# Tuning a minibinder against the Sphingobium head-tail joining protein

The target is the head-tail joining protein from Sphingobium: MGLPTAGLATIHRTMADPIIYTGAGVAEKPITGIHSDVPADTFTGAGATARHVSFEIQYVDLPGTPAKGDLIVHSTGRWAVIDRGKDDSVGAWILSVAAA

The starting minibinder has 93 residues: SKKALKKALDKKYWRQTISLFSGIVDIMKDKKDQKLLKKLFKEAKKKAKSAEELAKAAINIVKKVAPGSMPPEKYRHTLNRLKTFYQKIKRSN

Here is the predicted structure of the unmutated complex.
């Protein structure tokens, strides 16, 4: 279940980039995903400049469940899924990735 | 030229900030909070000199108004989307 779909759809359309997804029952499917490439939170004093790269993909755009090893082609490169999260309140997979 | 490309990107990000903020207004549960978000953002549009400044202002406005207007999980997701977008603008500058 999620928030009102109009607002969520607007947010996704505004932020999402075209990607090509392989996995979850599809091969090389053109969809959209919100690309995130932000510094890790340094609240604990780690001082790390480590970056976390992720893609947010709407549940409705994939027929199955994403898994480790799934591939994402984006304008920034080829990415492999290394961790799968989700957010039911917005109806989306939150996929952590590493360069493939 | 680099100046022309940066100016075109700024105009694009400015429009996108406005669009993203309208989506955030739409997900608020309370009409009073929607009106407050719109008022504060209208003021921010008058003051901001760039998409970067506008996006930063949008983050601050959401931080002021959204706590208590949506479940904490949705608030964090919304705020993270704005922060992600802000970082995208910063990297392009």
């Amino acid at each position: 279940m999620g928030l009102p779909t109009a607002g969520l759809a607007t947010i996704h359309r505004t932020m999402a980039d075209p990607i090509i997804y392989t996995g979850a029952g599809v091969a090389e499917k053109p969809i959209t995903g919100i690309h995130s490439d932000v510094p890790a939170d340094t609240f604990t004093g780690a001082g790390a400049t480590a970056r976390h790269v992720s893609f947010e993909i709407q549940y409705v755009d994939l027929p199955g469940t994403p898994a480790k090893g799934d591939l994402i082609v984006h304008s920034t490169g080829r990415w492999a899924v290394i961790d799968r999260g989700k957010d039911d309140s917005v109806g989306a997979w939150i996929l952590s990735v590493a360069a493939a | 030229s680099k100046k022309a490309l940066k100016k075109a990107l700024d105009k694009k990000y400015w429009r996108q900030t406005i669009s993203l903020f309208s989506g955030i207004v739409d997900i608020m549960k309370d009409k009073k909070d929607q009106k407050l978000l719109k008022k504060l953002f209208k003021e921010a549009k008058k003051k901001a000199k760039s998409a970067e400044e506008l996006a930063k202002a949008a983050i601050n406005i959401v931080k002021k108004v959204a706590p208590g207007s949506m479940p904490p999980e949705k608030y964090r997701h919304t705020l993270n989307r704005l922060k992600t977008f802000y970082q995208k603008i910063k990297r392009s500058n």

All structures and binding effects described here are computed, and none has been measured.

## Helix 4 and the target's acidic residues

What happens when H77K puts a lysine in helix 4 of the starting design, our first template? The variant is a poorer predicted binder. The binder's H77 hydrogen-bonds to target E56 and rests against V90, whereas the lysine variant cannot be placed reliably. Perhaps a flexible chain cannot copy the ring's combination of shape and hydrogen bonding.

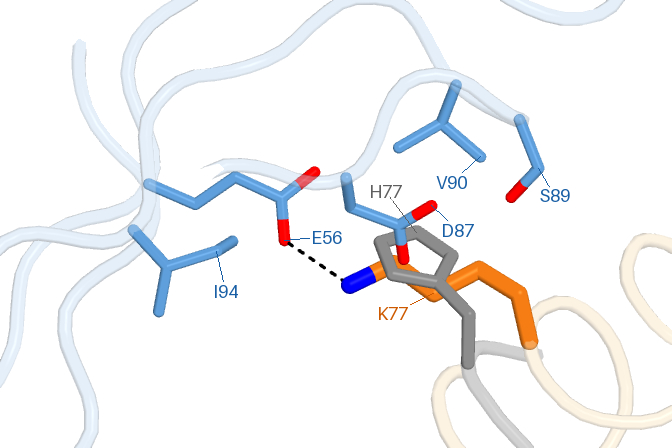
H77K near target E56 and V90, with the old side chain gray, the new one orange and target residues blue. Here and below, any dashes link polar atoms that lie close in one sampled model; the description keeps to bonds found in a majority of the models.

Does reversing a nearby charge with E73K matter? Predicted binding is about the same, so the template stays. The binder's E73 sits near the likewise negative target D87, and lysine turns that repulsion into a salt bridge. The contacts do not explain why this brings no gain.

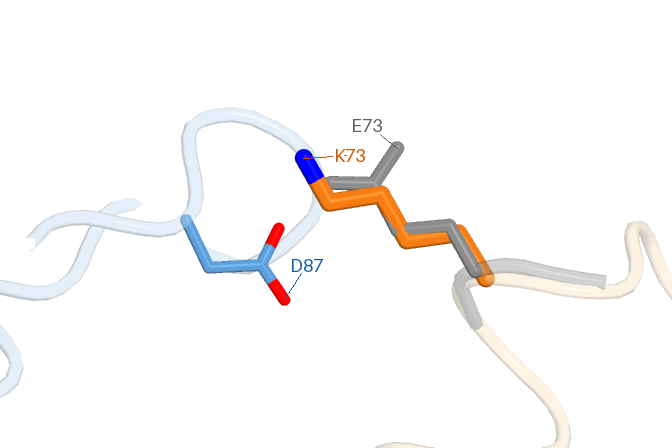
E73K beside target D87.

## Facing the target's helix, from G7 to M15

Can the binder's helix 1 take a polar side chain through G23N? This step gives a poorer predicted binder. Glycine only grazes target G7, T10 and I11, and the variant's placement is uncertain. The helices may approach too closely to admit asparagine.

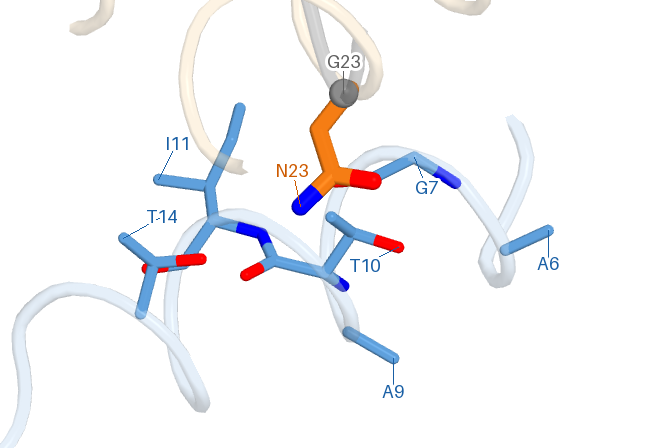
G23N laid onto the earlier design's pose, near target G7, T10 and I11.

What about trimming a side chain one turn along, with I27V? The predicted binder is poorer. The binder's I27 lies against target G7 and L8. Valine, one carbon smaller, may not reach them as well, although its modelled position is too doubtful to tell.

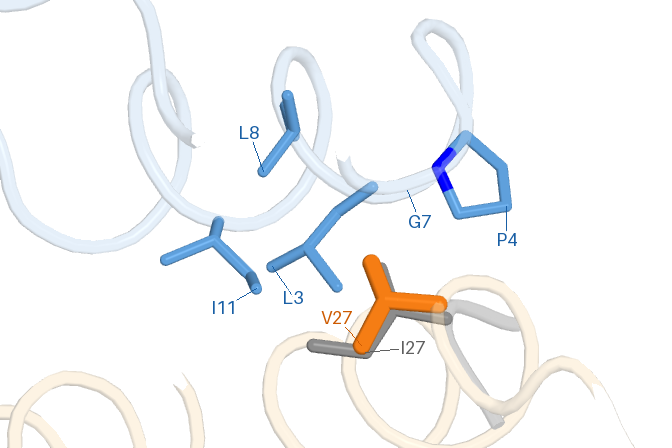
I27V near target G7, L8 and I11.

How does F85V, which removes a ring from helix 4, fare? It too makes a poorer predicted binder. Phenylalanine just brushes target M15, and no dependable arrangement emerges for valine. A short side chain that branches next to the backbone may both lack reach and suit the helix badly.

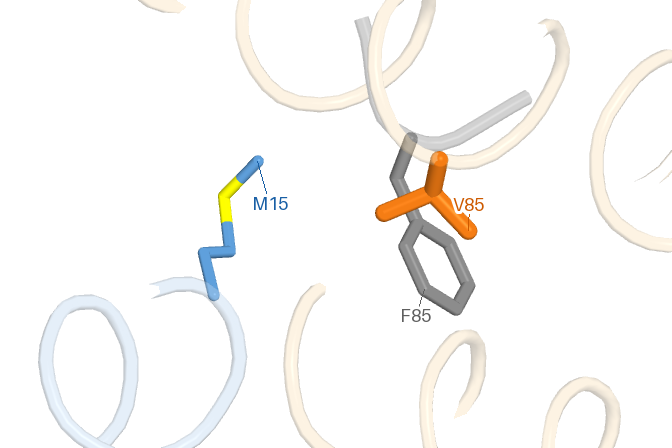
F85V beside target M15.

Does moving a branch, as in I27L, make a difference? Yes, this is a better predicted binder, and it becomes the template. Leucine keeps isoleucine's contacts with target G7 and L8 and adds P4 and I11. The two residues are the same size, so shape probably accounts for the closer fit to this nonpolar patch.

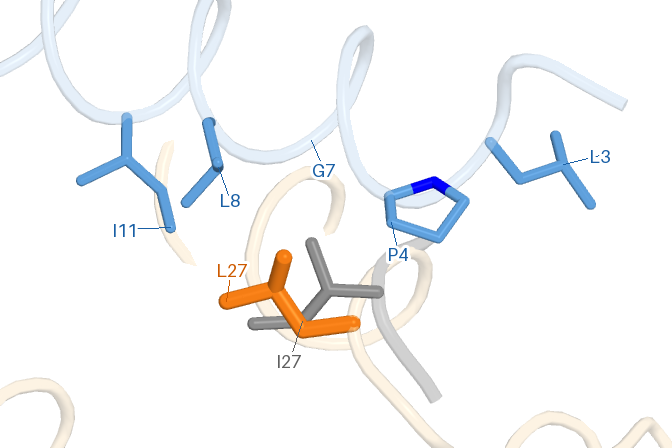
I27L near target P4, G7, L8 and I11.

## The target's helix and neighbouring strand

What if two helix 4 mutations, N80F and F85M, arrive together? The pair yields a better predicted binder, and both are carried forward. N80 has no consistent partner, but F80 lies against target S36 and V38. M85 settles onto target M15, which phenylalanine hardly met, and the binder's R91 gains a salt bridge with target D37. Extra packing plausibly helps, but neither mutation can be credited alone.

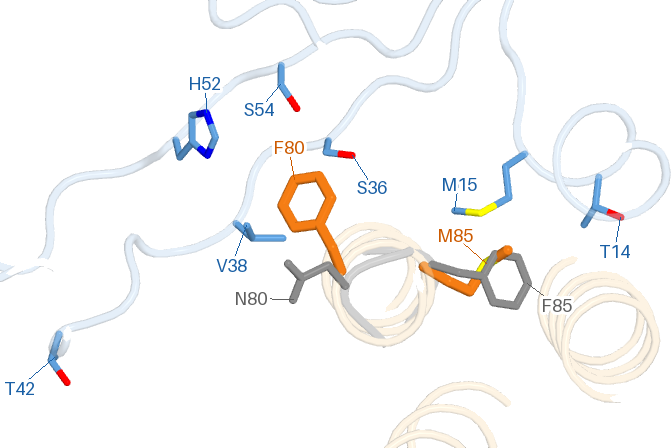
N80F and F85M near target M15, S36 and V38.

Would a nonpolar side chain suit helix 1, as in G23V? The result is a far poorer predicted binder. Glycine skims target G7, T10 and I11, while the valine variant has no trustworthy placement. As with asparagine, crowding is a likely cause.

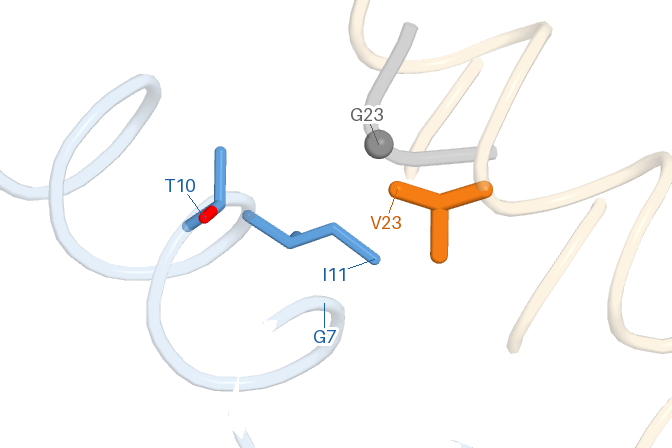
G23V near target G7, T10 and I11.

What does an aromatic ring do in helix 4 with Q87Y? It makes a better predicted binder and joins the template. Glutamine and tyrosine both contact target V38 and P39, so no new partner explains the gain. The broad ring may simply cover these nonpolar residues better than an amide does.

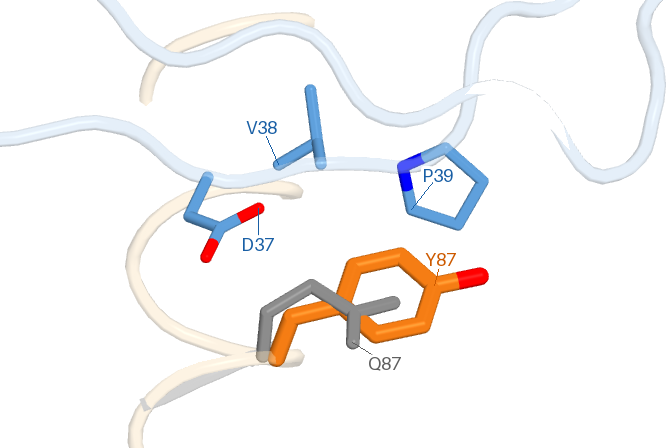
Q87Y near target D37, V38 and P39.

Can one hydrophobic residue stand in for another through M85I? Here the predicted binder is far poorer. Methionine nestles against target M15, but isoleucine scarcely reaches it, though the binder's K88 gains a hydrogen bond to the backbone of target H35. Together with F85V, this suggests that position 85 disfavors side chains branched next to the backbone.

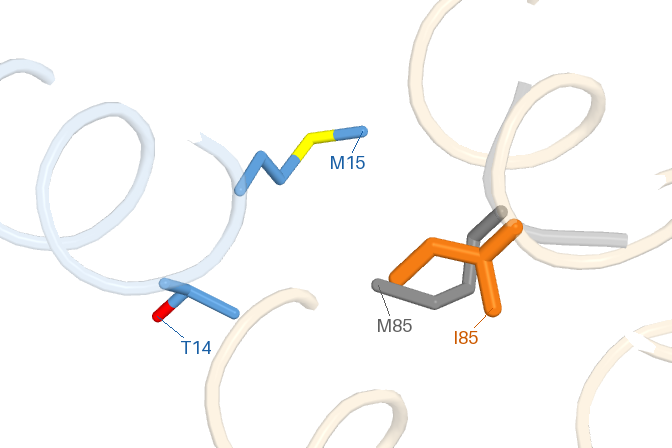
M85I near target T14 and M15.

What follows when K88M removes a charge from helix 4? This step produces a far poorer predicted binder. Lysine forms a salt bridge with target D17, and methionine finds no lasting contact. The binder's H77 and R81 also gain contacts with target D87, while losing a hydrogen bond to E56 and packing against I11, respectively. Either the missing charge pair or this rearrangement could be responsible.

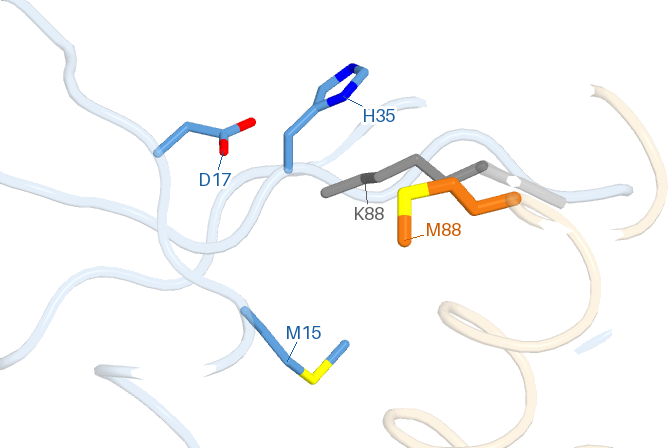
K88M near target M15, D17 and H35.

## Around target I11

How does the binder respond to R81W, which trades a charge in helix 4 for a large ring system? It becomes a better predicted binder and the new template. Arginine touches target I11 and M15 and forms a salt bridge with E56. Tryptophan sits against I11 and V90 and hydrogen-bonds to E56, so it probably suits a nonpolar site with one polar partner. Meanwhile, the binder's H77 gains contact with target D87, and F80 loses target V38.

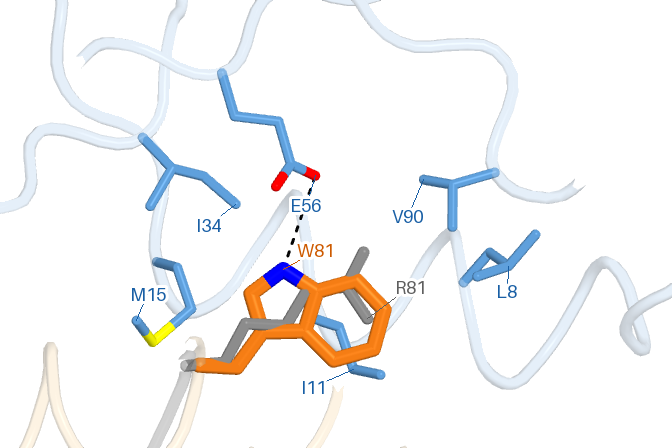
R81W near target I11, M15, E56 and V90.

Is a polar ring acceptable in helix 1, as in L27H? Predicted binding is essentially unchanged, and the template keeps leucine. Leucine now contacts target G7, L8 and I11, while histidine retains only L8. The binder's E73 is also no longer close to target D87, but the contacts do not clearly explain the tie.

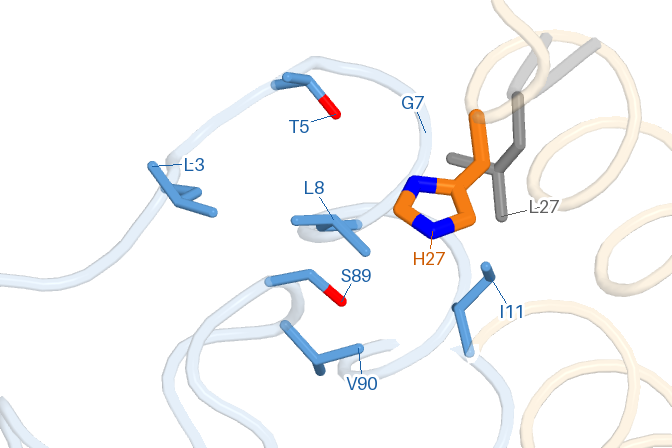
L27H near target G7, L8 and I11.

What if L20G strips a side chain from helix 1? That leaves a poorer predicted binder. Leucine covers target I11 and M15, whereas glycine makes only glancing contact with I11 and T14. The binder's W81 gains packing against target E56, apparently too little to offset the lost hydrophobic surface and glycine's tendency to loosen helices.

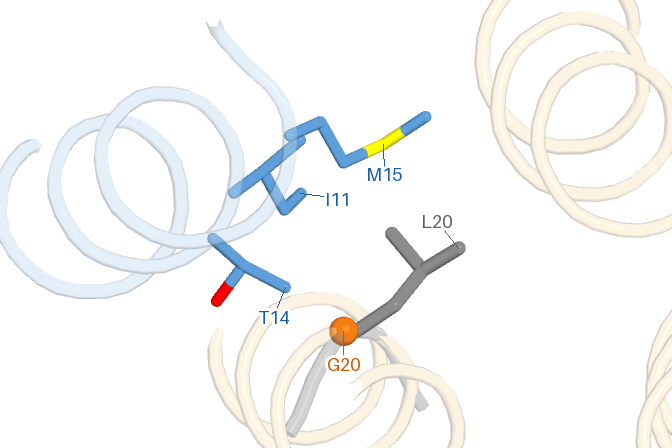
L20G near target I11, T14 and M15.

## Helix 1 and the target's D37 to P39 stretch

How do two aromatic mutations, G23Y in helix 1 and R91W in helix 4, work together? They give a far poorer predicted binder. Tyrosine presses on target I11, which glycine only grazed, but the binder's S19 loses its hydrogen bond and packing with target T14, and L27 loses target G7. W91 keeps arginine's packing and backbone hydrogen bond with target D37 and replaces repulsion from target R51 with packing, but gives up the D37 salt bridge. Crowding at position 23 would fit the earlier steps, although this pair cannot separate the two effects.

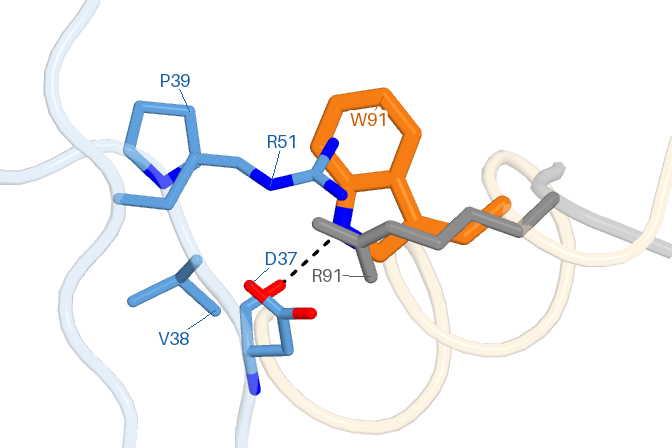
R91W near target D37 and R51.

Does exchanging one positive residue for another in helix 4, K83R, change anything? The variant is neither a better nor a poorer predicted binder, so lysine stays. Lysine lightly touches target V38, and arginine is just as marginal against V38 and P39, suggesting a position at the rim.

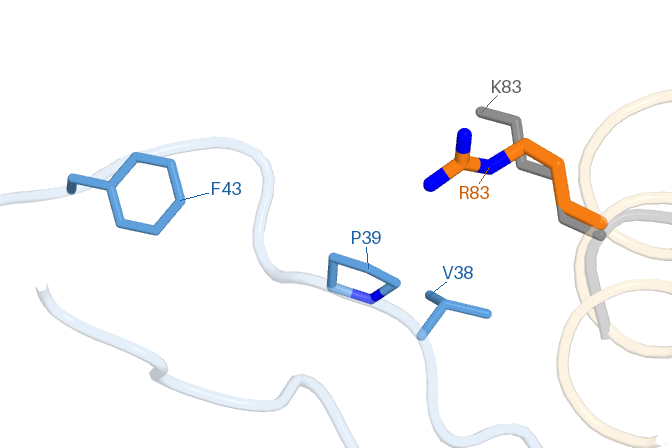
K83R near target V38 and P39.

## The whole interface

The best design carries I27L, N80F, R81W, F85M and Q87Y. It is a far better predicted binder than the start, with a confidently modelled interface.

Its sequence is: SKKALKKALDKKYWRQTISLFSGIVDLMKDKKDQKLLKKLFKEAKKKAKSAEELAKAAINIVKKVAPGSMPPEKYRHTLFWLKTMYYKIKRSN

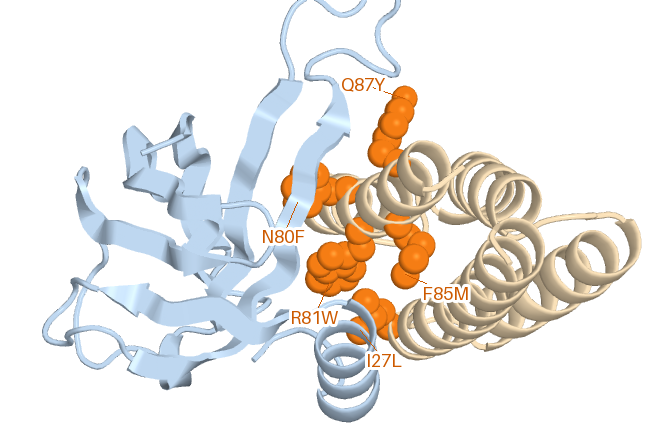
The final complex, with the target pale blue, the binder pale orange and side chains that differ from the start as orange spheres.

On the binder's helix 1, the predictions favor leucines at 20 and 27 against the target's nonpolar G7, L8, I11 and M15, with Q16 and S19 meeting target T14. Histidine is tolerated at 27. Position 23 is best left as glycine, since every variant with a side chain there fares worse.

On helix 4, they favor H77 and W81, rings that pack while hydrogen-bonding to target E56, and Y87 over target V38 and P39. F80 and M85 are favored as a pair, facing target S36 and M15, while R91 engages target D37. Lysine is preferred to methionine at 88, although its salt bridge to target D17 is not among the final modelled contacts.

The predictions argue against lysine at 77, glycine at 20, valine at 27, and valine or isoleucine at 85. They also show, at 73, that a new salt bridge need not improve expected binding.